Nanobody variants against the S4 domain of a tyrosine--tRNA ligase

A tyrosine on a beta strand of the target offered the starting nanobody two things at once: a ring that all three CDR loops touched, and a backbone that paired with CDR3. The target was the S4 RNA-binding domain of tyrosine--tRNA ligase from Streptococcus pneumoniae, and the binder was a 126-residue VHH.

Target sequence: NNIVELLVSSGIVNSKRQAREDVQNGAIYVNGDRIQDLDYVLSDADKLENELTVIRRGKKKYFVLTY

Starting binder: EVQLVESGGGVVQPGGSLRLSCAASGFSFIVSFMYWYRQAAGIERELIASIHALGGKDYVDSVKGRFTISRDNSENTMYLQMNSLRAEDTGLYYCARPVLRPNIIIPIDENVELYWGQGTLVTVSS

Modelled complex:
């Protein structure tokens, strides 16, 4: 349920080790906001128009979660 | 159902301007990625401009400085302002957006499945 688990379960990142590194290094953005808290959990506040969340890994890798 | 309808095409002299519109429905426009493609006769469609969910914009080099993508969320409409038009800009212009599915994370890359409009024709001739 936290950001690390989400990145791995979704296939955005291939391992928990790499996911933790990416978050700690500031490579993970949720709706344009850098997330560096390993325990961060997506909430309703992360839903754009109550319909989707945009995740970016690095400079140009975008992923969309819709509800 | 997702619908994309392009308009604003026409015949224009070199150096002229046109503004294309893409009216969108069936999804939340403010939070979607949207694209303009064009297709000249005998050539595959090419991506020429994109606007990202959070407002970022990208252009292919051949149109940078001449074309501007924008959107109006209150009208659910994306635009392509085309200035300094050239004969090689002649073609059929399409708008497109990714196919998204609930509760699935969709990578937004060159392989993403797209919804397409019907296209609007731009002819640049003297």
């Amino acid at each position: 349920n936290n950001i690390v688990e989400l990145l791995v379960s979704s296939g955005i990142v291939n391992s928990k080790r790499q996911a933790r590194e990416d978050v700690q290094n500031g490579a993970i953005y949720v709706n344009g906001d850098r997330i560096q808290d390993l325990d961060y959990v997506l909430s309703d506040a992360d839903k754009l128009e109550n319909e989707l969340t945009v995740i970016r890994r690095g400079k140009k890798k975008y992923f969309v979660l819709t509800y | 159902e997702v619908q994309l309808v392009e308009s604003g095409g026409g015949v224009v002299q070199p150096g002229g301007s046109l503004r294309l519109s893409c009216a969108a429905s069936g999804f939340s426009f403010i939070v979607s990625f949207m694209y303009w493609y064009r297709q000249a006769a005998g050539i595959e469609r090419e991506l020429i401009a994109s606007i990202h969910a959070l407002g970022g914009k990208d252009y292919v080099d051949s149109v940078k400085g001449r074309f501007t993508i924008s959107r109006d969320n209150s009208e659910n409409t994306m635009y392509l302002q085309m200035n300094s038009l050239r004969a090689e800009d002649t073609g059929l212009y399409y708008c497109a957006r990714p196919v998204l599915r609930p509760n699935i994370i969709i990578p937004i890359d060159e392989n993403v499945e797209l919804y397409w409009g019907q296209g609007t024709l731009v002819t640049v001739s003297s």

All structures and binding changes here were computed, not measured, and came from a model's assessment of each predicted interface. Residues are numbered sequentially along each chain, without an antibody scheme.

At the start, binder Asn103, Ile106 and Ile108 in CDR3 made backbone hydrogen bonds with target Thr66, Val64 and Tyr62, respectively, much like an extra strand of a sheet. CDR1 reached a target loop containing Leu48 and Glu49.

The first step, Ile105Val in CDR3, was predicted to bind better than the start. The smaller valine kept the same mostly hydrophobic target partners, Ser10, Ile12, Phe63 and Leu65, and may have let the loop settle more comfortably. Elsewhere, binder Ser28 gained a hydrogen bond to target Glu51 and binder Asn103 met target Tyr67, while binder Leu100 eased off target Val64. This became the running best.

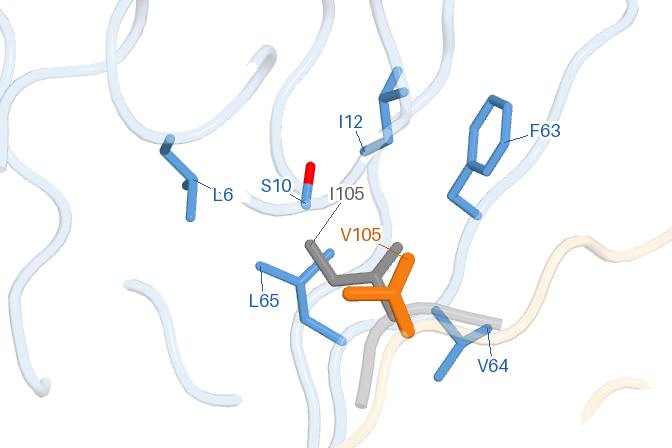
Ile105Val, with the old side chain gray, the new one orange, and target residues including Ser10, Ile12, Phe63 and Leu65 blue. Only one of the repeated predictions is pictured each time, with dashes for its possible hydrogen bonds; the text counts only contacts that most of the models share.

The Ile30Arg variant's predicted engagement with the target remained steady. This CDR1 position already rested against target Glu49, and arginine added a salt bridge. Exposed charge pairs often do little more than repay the cost of shedding water, which may have applied here. The replacement was not kept.

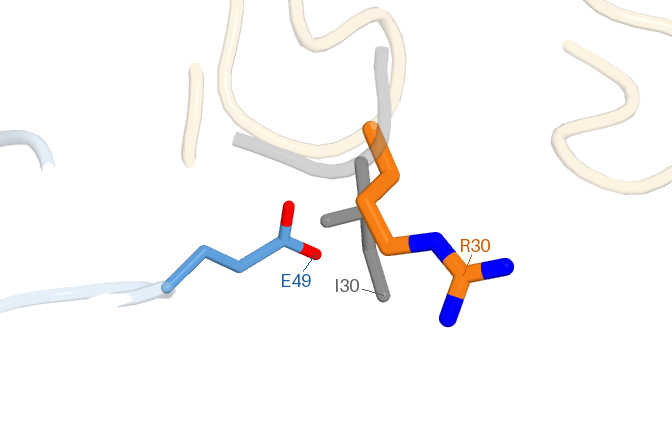
Ile30Arg beside target Glu49.

For Val105Gln + Ile106Met, the computed result was a large loss relative to the running best. The valine's hydrophobic contacts and the isoleucine's backbone bond to target Val64 gave way to a complex that could not be modelled reliably. A polar glutamine may have suited that patch poorly, or methionine may have loosened the strand, but the two effects could not be separated.

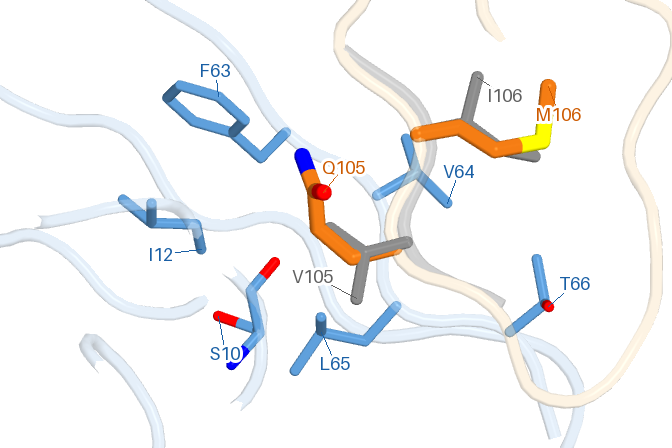
Val105Gln + Ile106Met with target Ser10, Ile12 and Phe63 through Thr66.

When the binder took on Ile104Phe, predicted binding hardly changed. Both residues hydrogen-bonded to target Thr66 through the CDR3 backbone, which probably made the side chain secondary. Binder Ser28 lost its bond to target Glu51, and the running best stood.

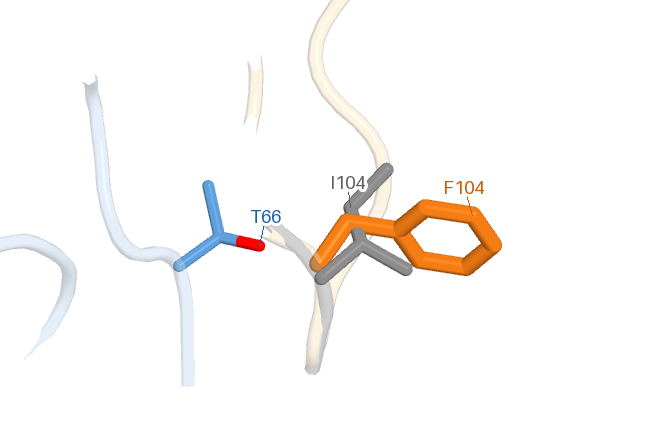
Ile104Phe beside target Thr66.

Asn103Tyr + Ile108Phe was worth a look because it severely impaired modelled binding. The original residues had held opposite ends of the paired stretch, one at target Thr66 and Tyr67, the other at target Tyr62 and Val64. With both made aromatic, no dependable arrangement emerged, and this step alone could not assign the blame.

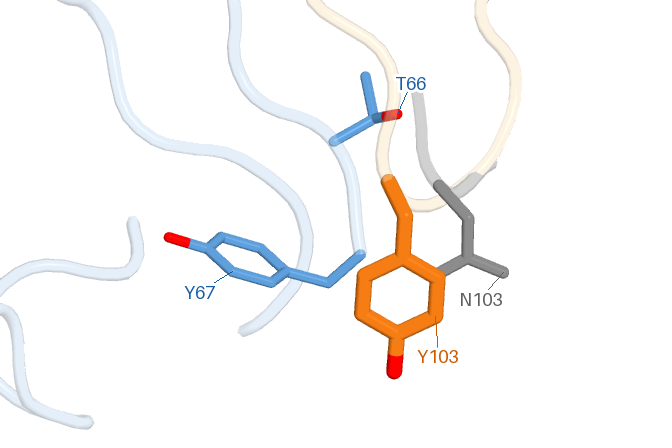
Asn103Tyr with target Thr66 and Tyr67.

With Asn103Thr alone in place, predicted binding fell sharply, and the binder's placement was again uncertain. Asparagine had touched target Tyr67 and bonded to target Thr66 through its backbone. It readily adopts turn conformations that are difficult for most residues, so it may have been shaping the loop. Binder Asn103 stayed.

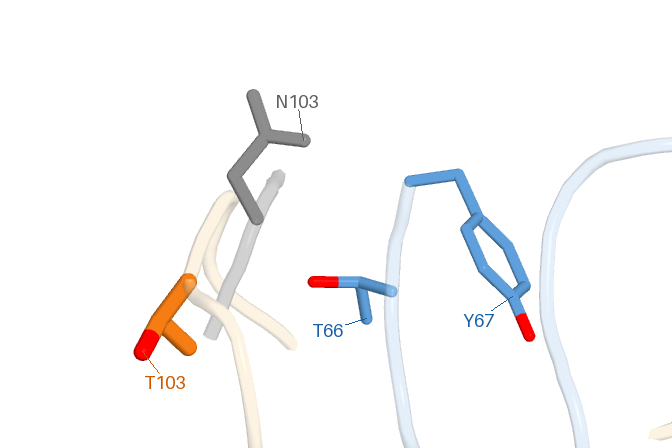
Asn103Thr with target Thr66 and Tyr67.

Against the running best, Leu100Ile was predicted to be far worse. This CDR3 leucine had only grazed target Leu52, Val64 and Thr66, and isoleucine still brushed the latter two. The bond from binder Ser28 to target Glu51 disappeared, but it had done so harmlessly with Ile104Phe. The contacts did not explain so large a loss.

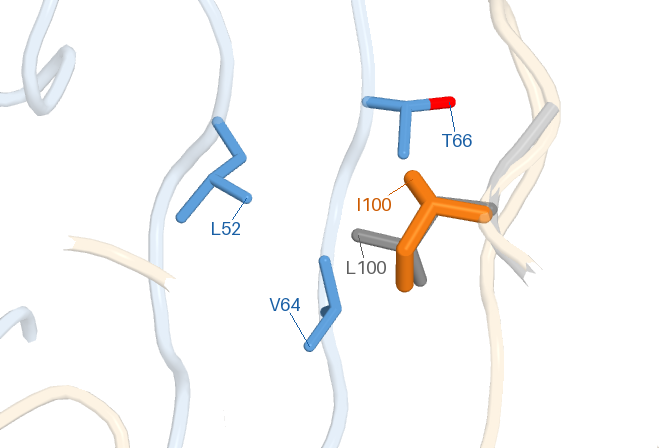
Leu100Ile with target Leu52, Val64 and Thr66.

The Ile106Thr variant's predicted engagement intensified. The backbone bond to target Val64 persisted, and binder Leu100 regained its contact with that valine. Binder Arg101 and Asn103 each lost a hydrogen bond to target Thr66, and the asparagine left target Tyr67. Threonine is beta-branched like isoleucine but smaller and more polar, so it may have preserved the strand while exposing less hydrophobic surface, although the contacts gave no clear reason. It joined Val105 in the running best.

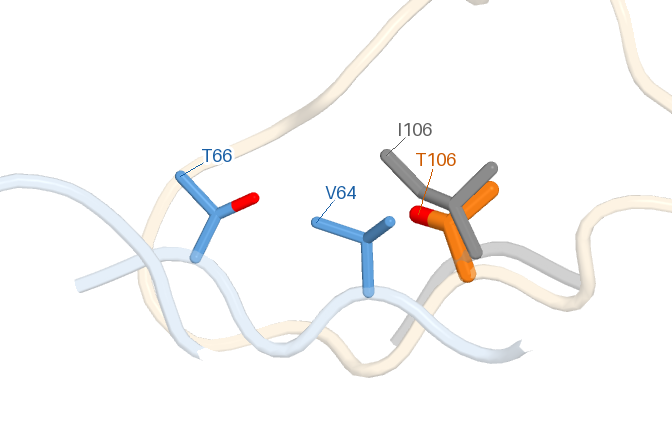
Ile106Thr with target Val64 and Thr66.

For Lys57Ile in CDR2, the computed result was parity with the running best. Neither side chain made lasting contact with the target, which probably explained why removing the charge mattered little. Binder Leu54 picked up a contact with target Val54, but the replacement was not carried forward.

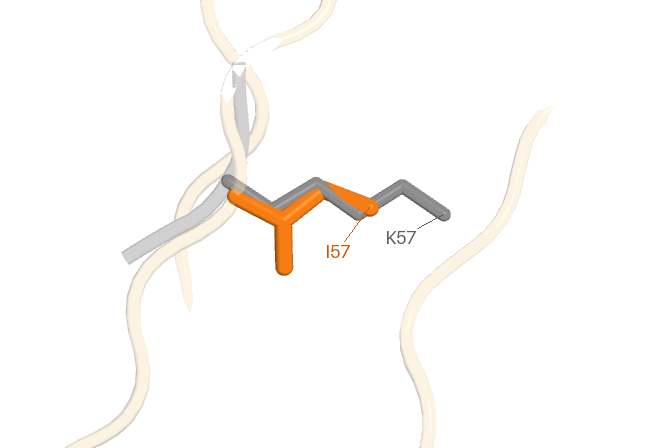
Lys57Ile, with no target residue near enough to draw.

Giving the binder Pro107Phe brought no real change in expected binding. The phenylalanine kept proline's contact with target Phe63 and also reached target Gly11, while binder Leu100, Arg101 and Ile104 gained interactions with target Thr66. Additional contacts did not amount to a better design, and proline stayed.

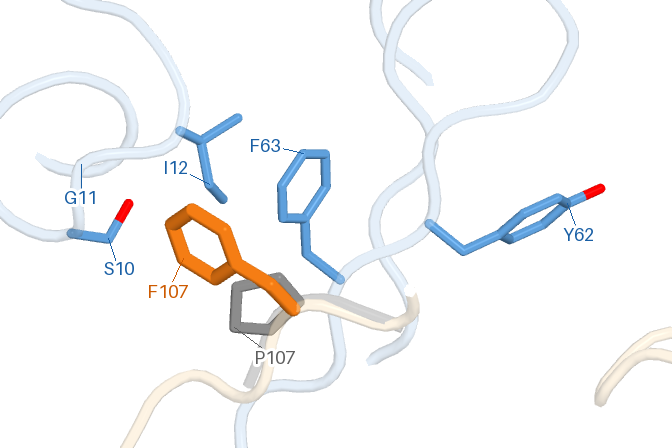
Pro107Phe with target residues including Gly11 and Phe63.

Phe33Tyr merited a look because it left predicted binding about where it was. The CDR1 phenylalanine had lain against target Val54, Tyr62 and Val64. Tyrosine retained only the last, and binder His52 lost its contact with target Tyr62. The hydroxyl seemed to be tolerated without benefit at this hydrophobic surface, and it was not adopted.

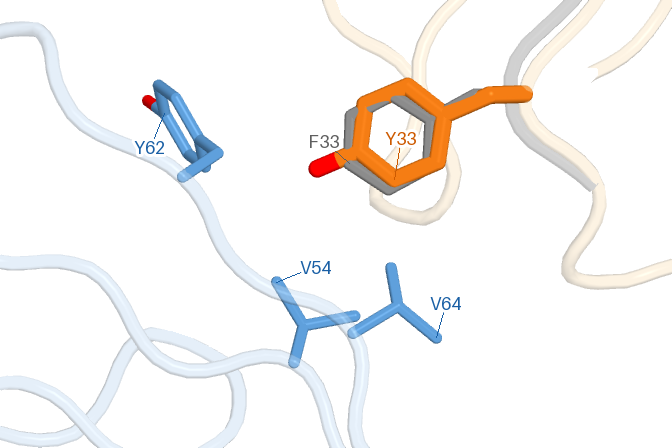
Phe33Tyr with target Val54, Tyr62 and Val64.

With Ser28Tyr in CDR1, modelled binding stayed level. Serine's hydrogen bond to target Glu51 was exchanged for packing against target Glu51, Leu52 and Thr66 and a bond to the backbone of target Tyr67. CDR3 also gained bonds to target Thr66. The cost of ordering a larger side chain may have offset these additions, and serine remained.

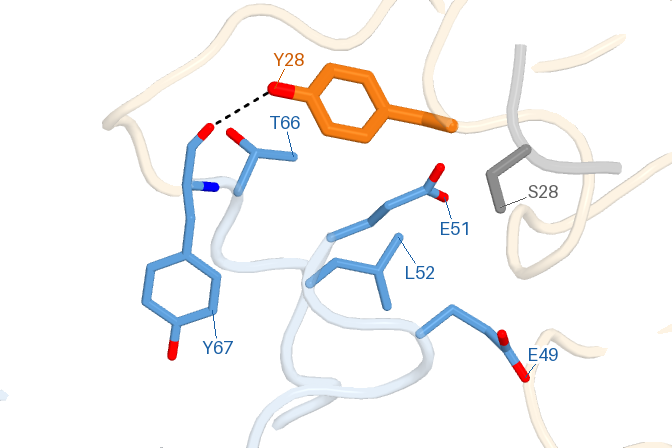
Ser28Tyr with target Glu49, Glu51, Leu52, Thr66 and Tyr67.

Compared with the running best, Ile30Pro + Val31Leu was predicted to be equivalent. Proline settled against target Glu49, Glu51 and Leu52, where isoleucine had only skimmed the first, but leucine gave up valine's contacts with target Leu48, Glu49 and Leu52. Even with new contacts at target Thr66, the gains and losses appeared to cancel, and neither replacement was kept.

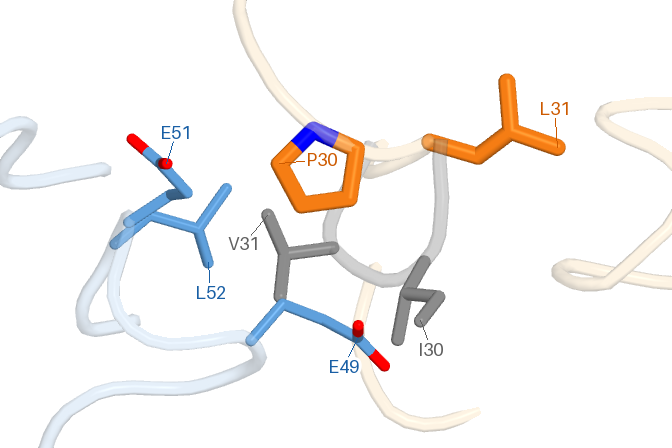
Ile30Pro + Val31Leu near target Glu49, Glu51 and Leu52, with the old binder laid onto the new pose.

The Thr106Arg variant's predicted engagement faded drastically. Where threonine had paired with the backbone of target Val64, arginine left no trustworthy model of the complex. Together with the earlier methionine variant, this suggested a preference for compact, beta-branched residues over long, flexible ones.

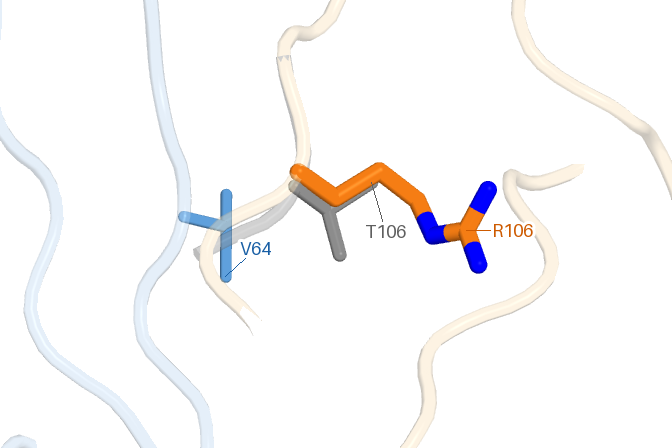
Thr106Arg beside target Val64.

For Ile108Trp, the computed result was a large loss of binding. Isoleucine had combined a backbone bond to target Tyr62 with packing against that residue and target Val64. With tryptophan, the binder could not be placed with confidence. A bulky ring probably did not fit, consistent with the earlier pair that put phenylalanine here.

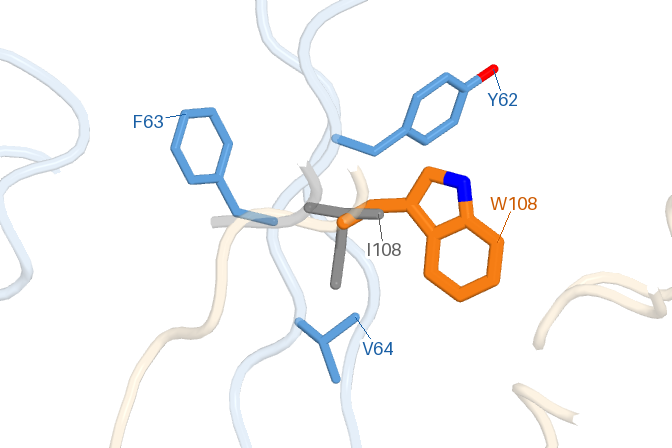
Ile108Trp with target Tyr62, Phe63 and Val64.

When the binder took on Val31Arg, expected binding was essentially unchanged. Arginine kept the contact with target Leu48 and formed a salt bridge with target Glu49, but lost target Leu52, while CDR3 added contacts at target Thr66. Once again, pairing a charge with this glutamate brought no net benefit, and the running best stood.

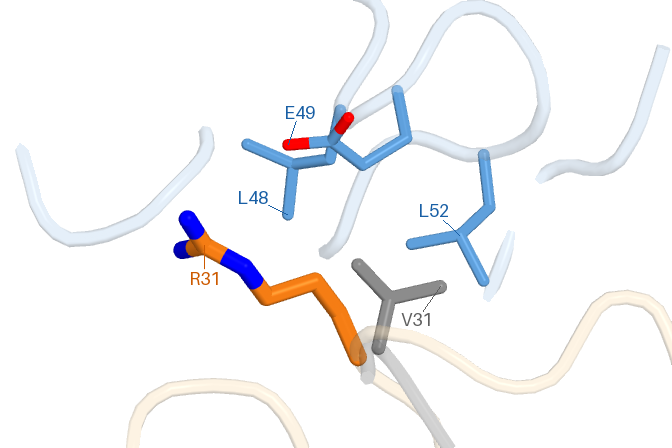
Val31Arg with target Leu48, Glu49 and Leu52.

Ile30Arg + Val31Tyr was worth a look because it improved predicted binding. Arginine, like isoleucine, only brushed target Glu49. Tyrosine lay against target Leu48 and Glu49 without valine's contact to target Leu52, and binder Ser28 gained a hydrogen bond to that glutamate. The pair may have reseated CDR1. Ile30Arg had been neutral in an earlier background and Val31Tyr was never tried alone, so neither could take sole credit. Both were kept.

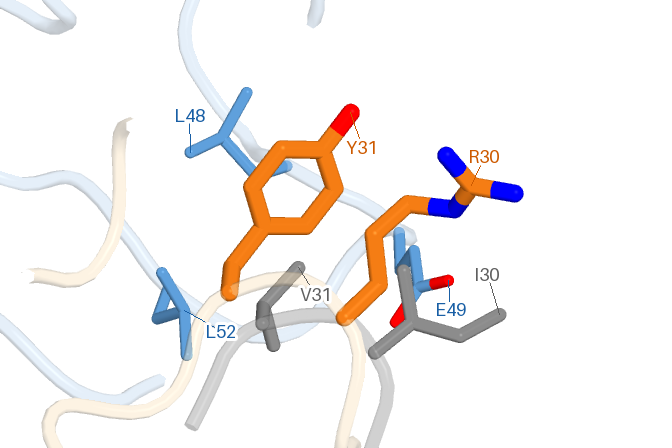
Ile30Arg + Val31Tyr with target Leu48, Glu49 and Leu52.

The best design overall carried Ile30Arg + Val31Tyr + Ile105Val + Ile106Thr. It was predicted to bind far better than the start, with a confidently modelled interface.

Final binder: EVQLVESGGGVVQPGGSLRLSCAASGFSFRYSFMYWYRQAAGIERELIASIHALGGKDYVDSVKGRFTISRDNSENTMYLQMNSLRAEDTGLYYCARPVLRPNIVTPIDENVELYWGQGTLVTVSS

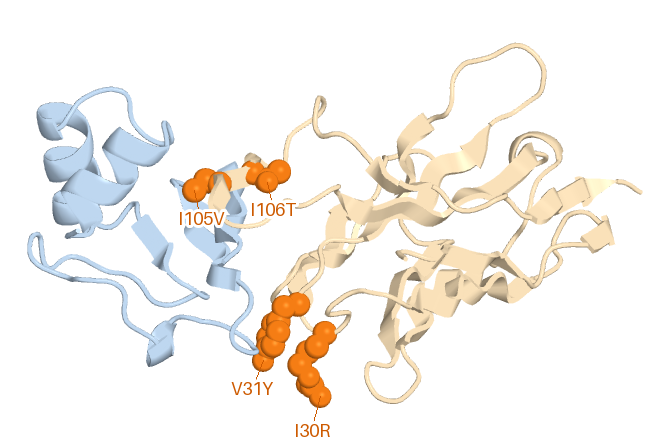
The final complex, with the target pale blue, the binder pale orange, and side chains that differ from the start as orange spheres.

Above all, the predictions favored a CDR3 whose backbone paired with target Tyr62, Val64 and Thr66. In the binder, that went with leucine at 100, asparagine at 103, a small hydrophobic valine at 105, a beta-branched residue at 106 (preferably threonine) and isoleucine at 108. Binder Phe33 and His52 covered target Tyr62, while the binder's Arg30 and Tyr31 together suited the loop at target Leu48 and Glu49. Binder positions 28, 57, 104 and 107 accepted the replacements tried without improving.

The predictions disfavored beta-branched replacements at binder positions 100 and 103, a long side chain at 106, a bulky ring at 108 and, less certainly, a polar residue at 105. Extra contacts and salt bridges at the rim were not enough by themselves, and preserving the shape of the paired strand appeared to matter more.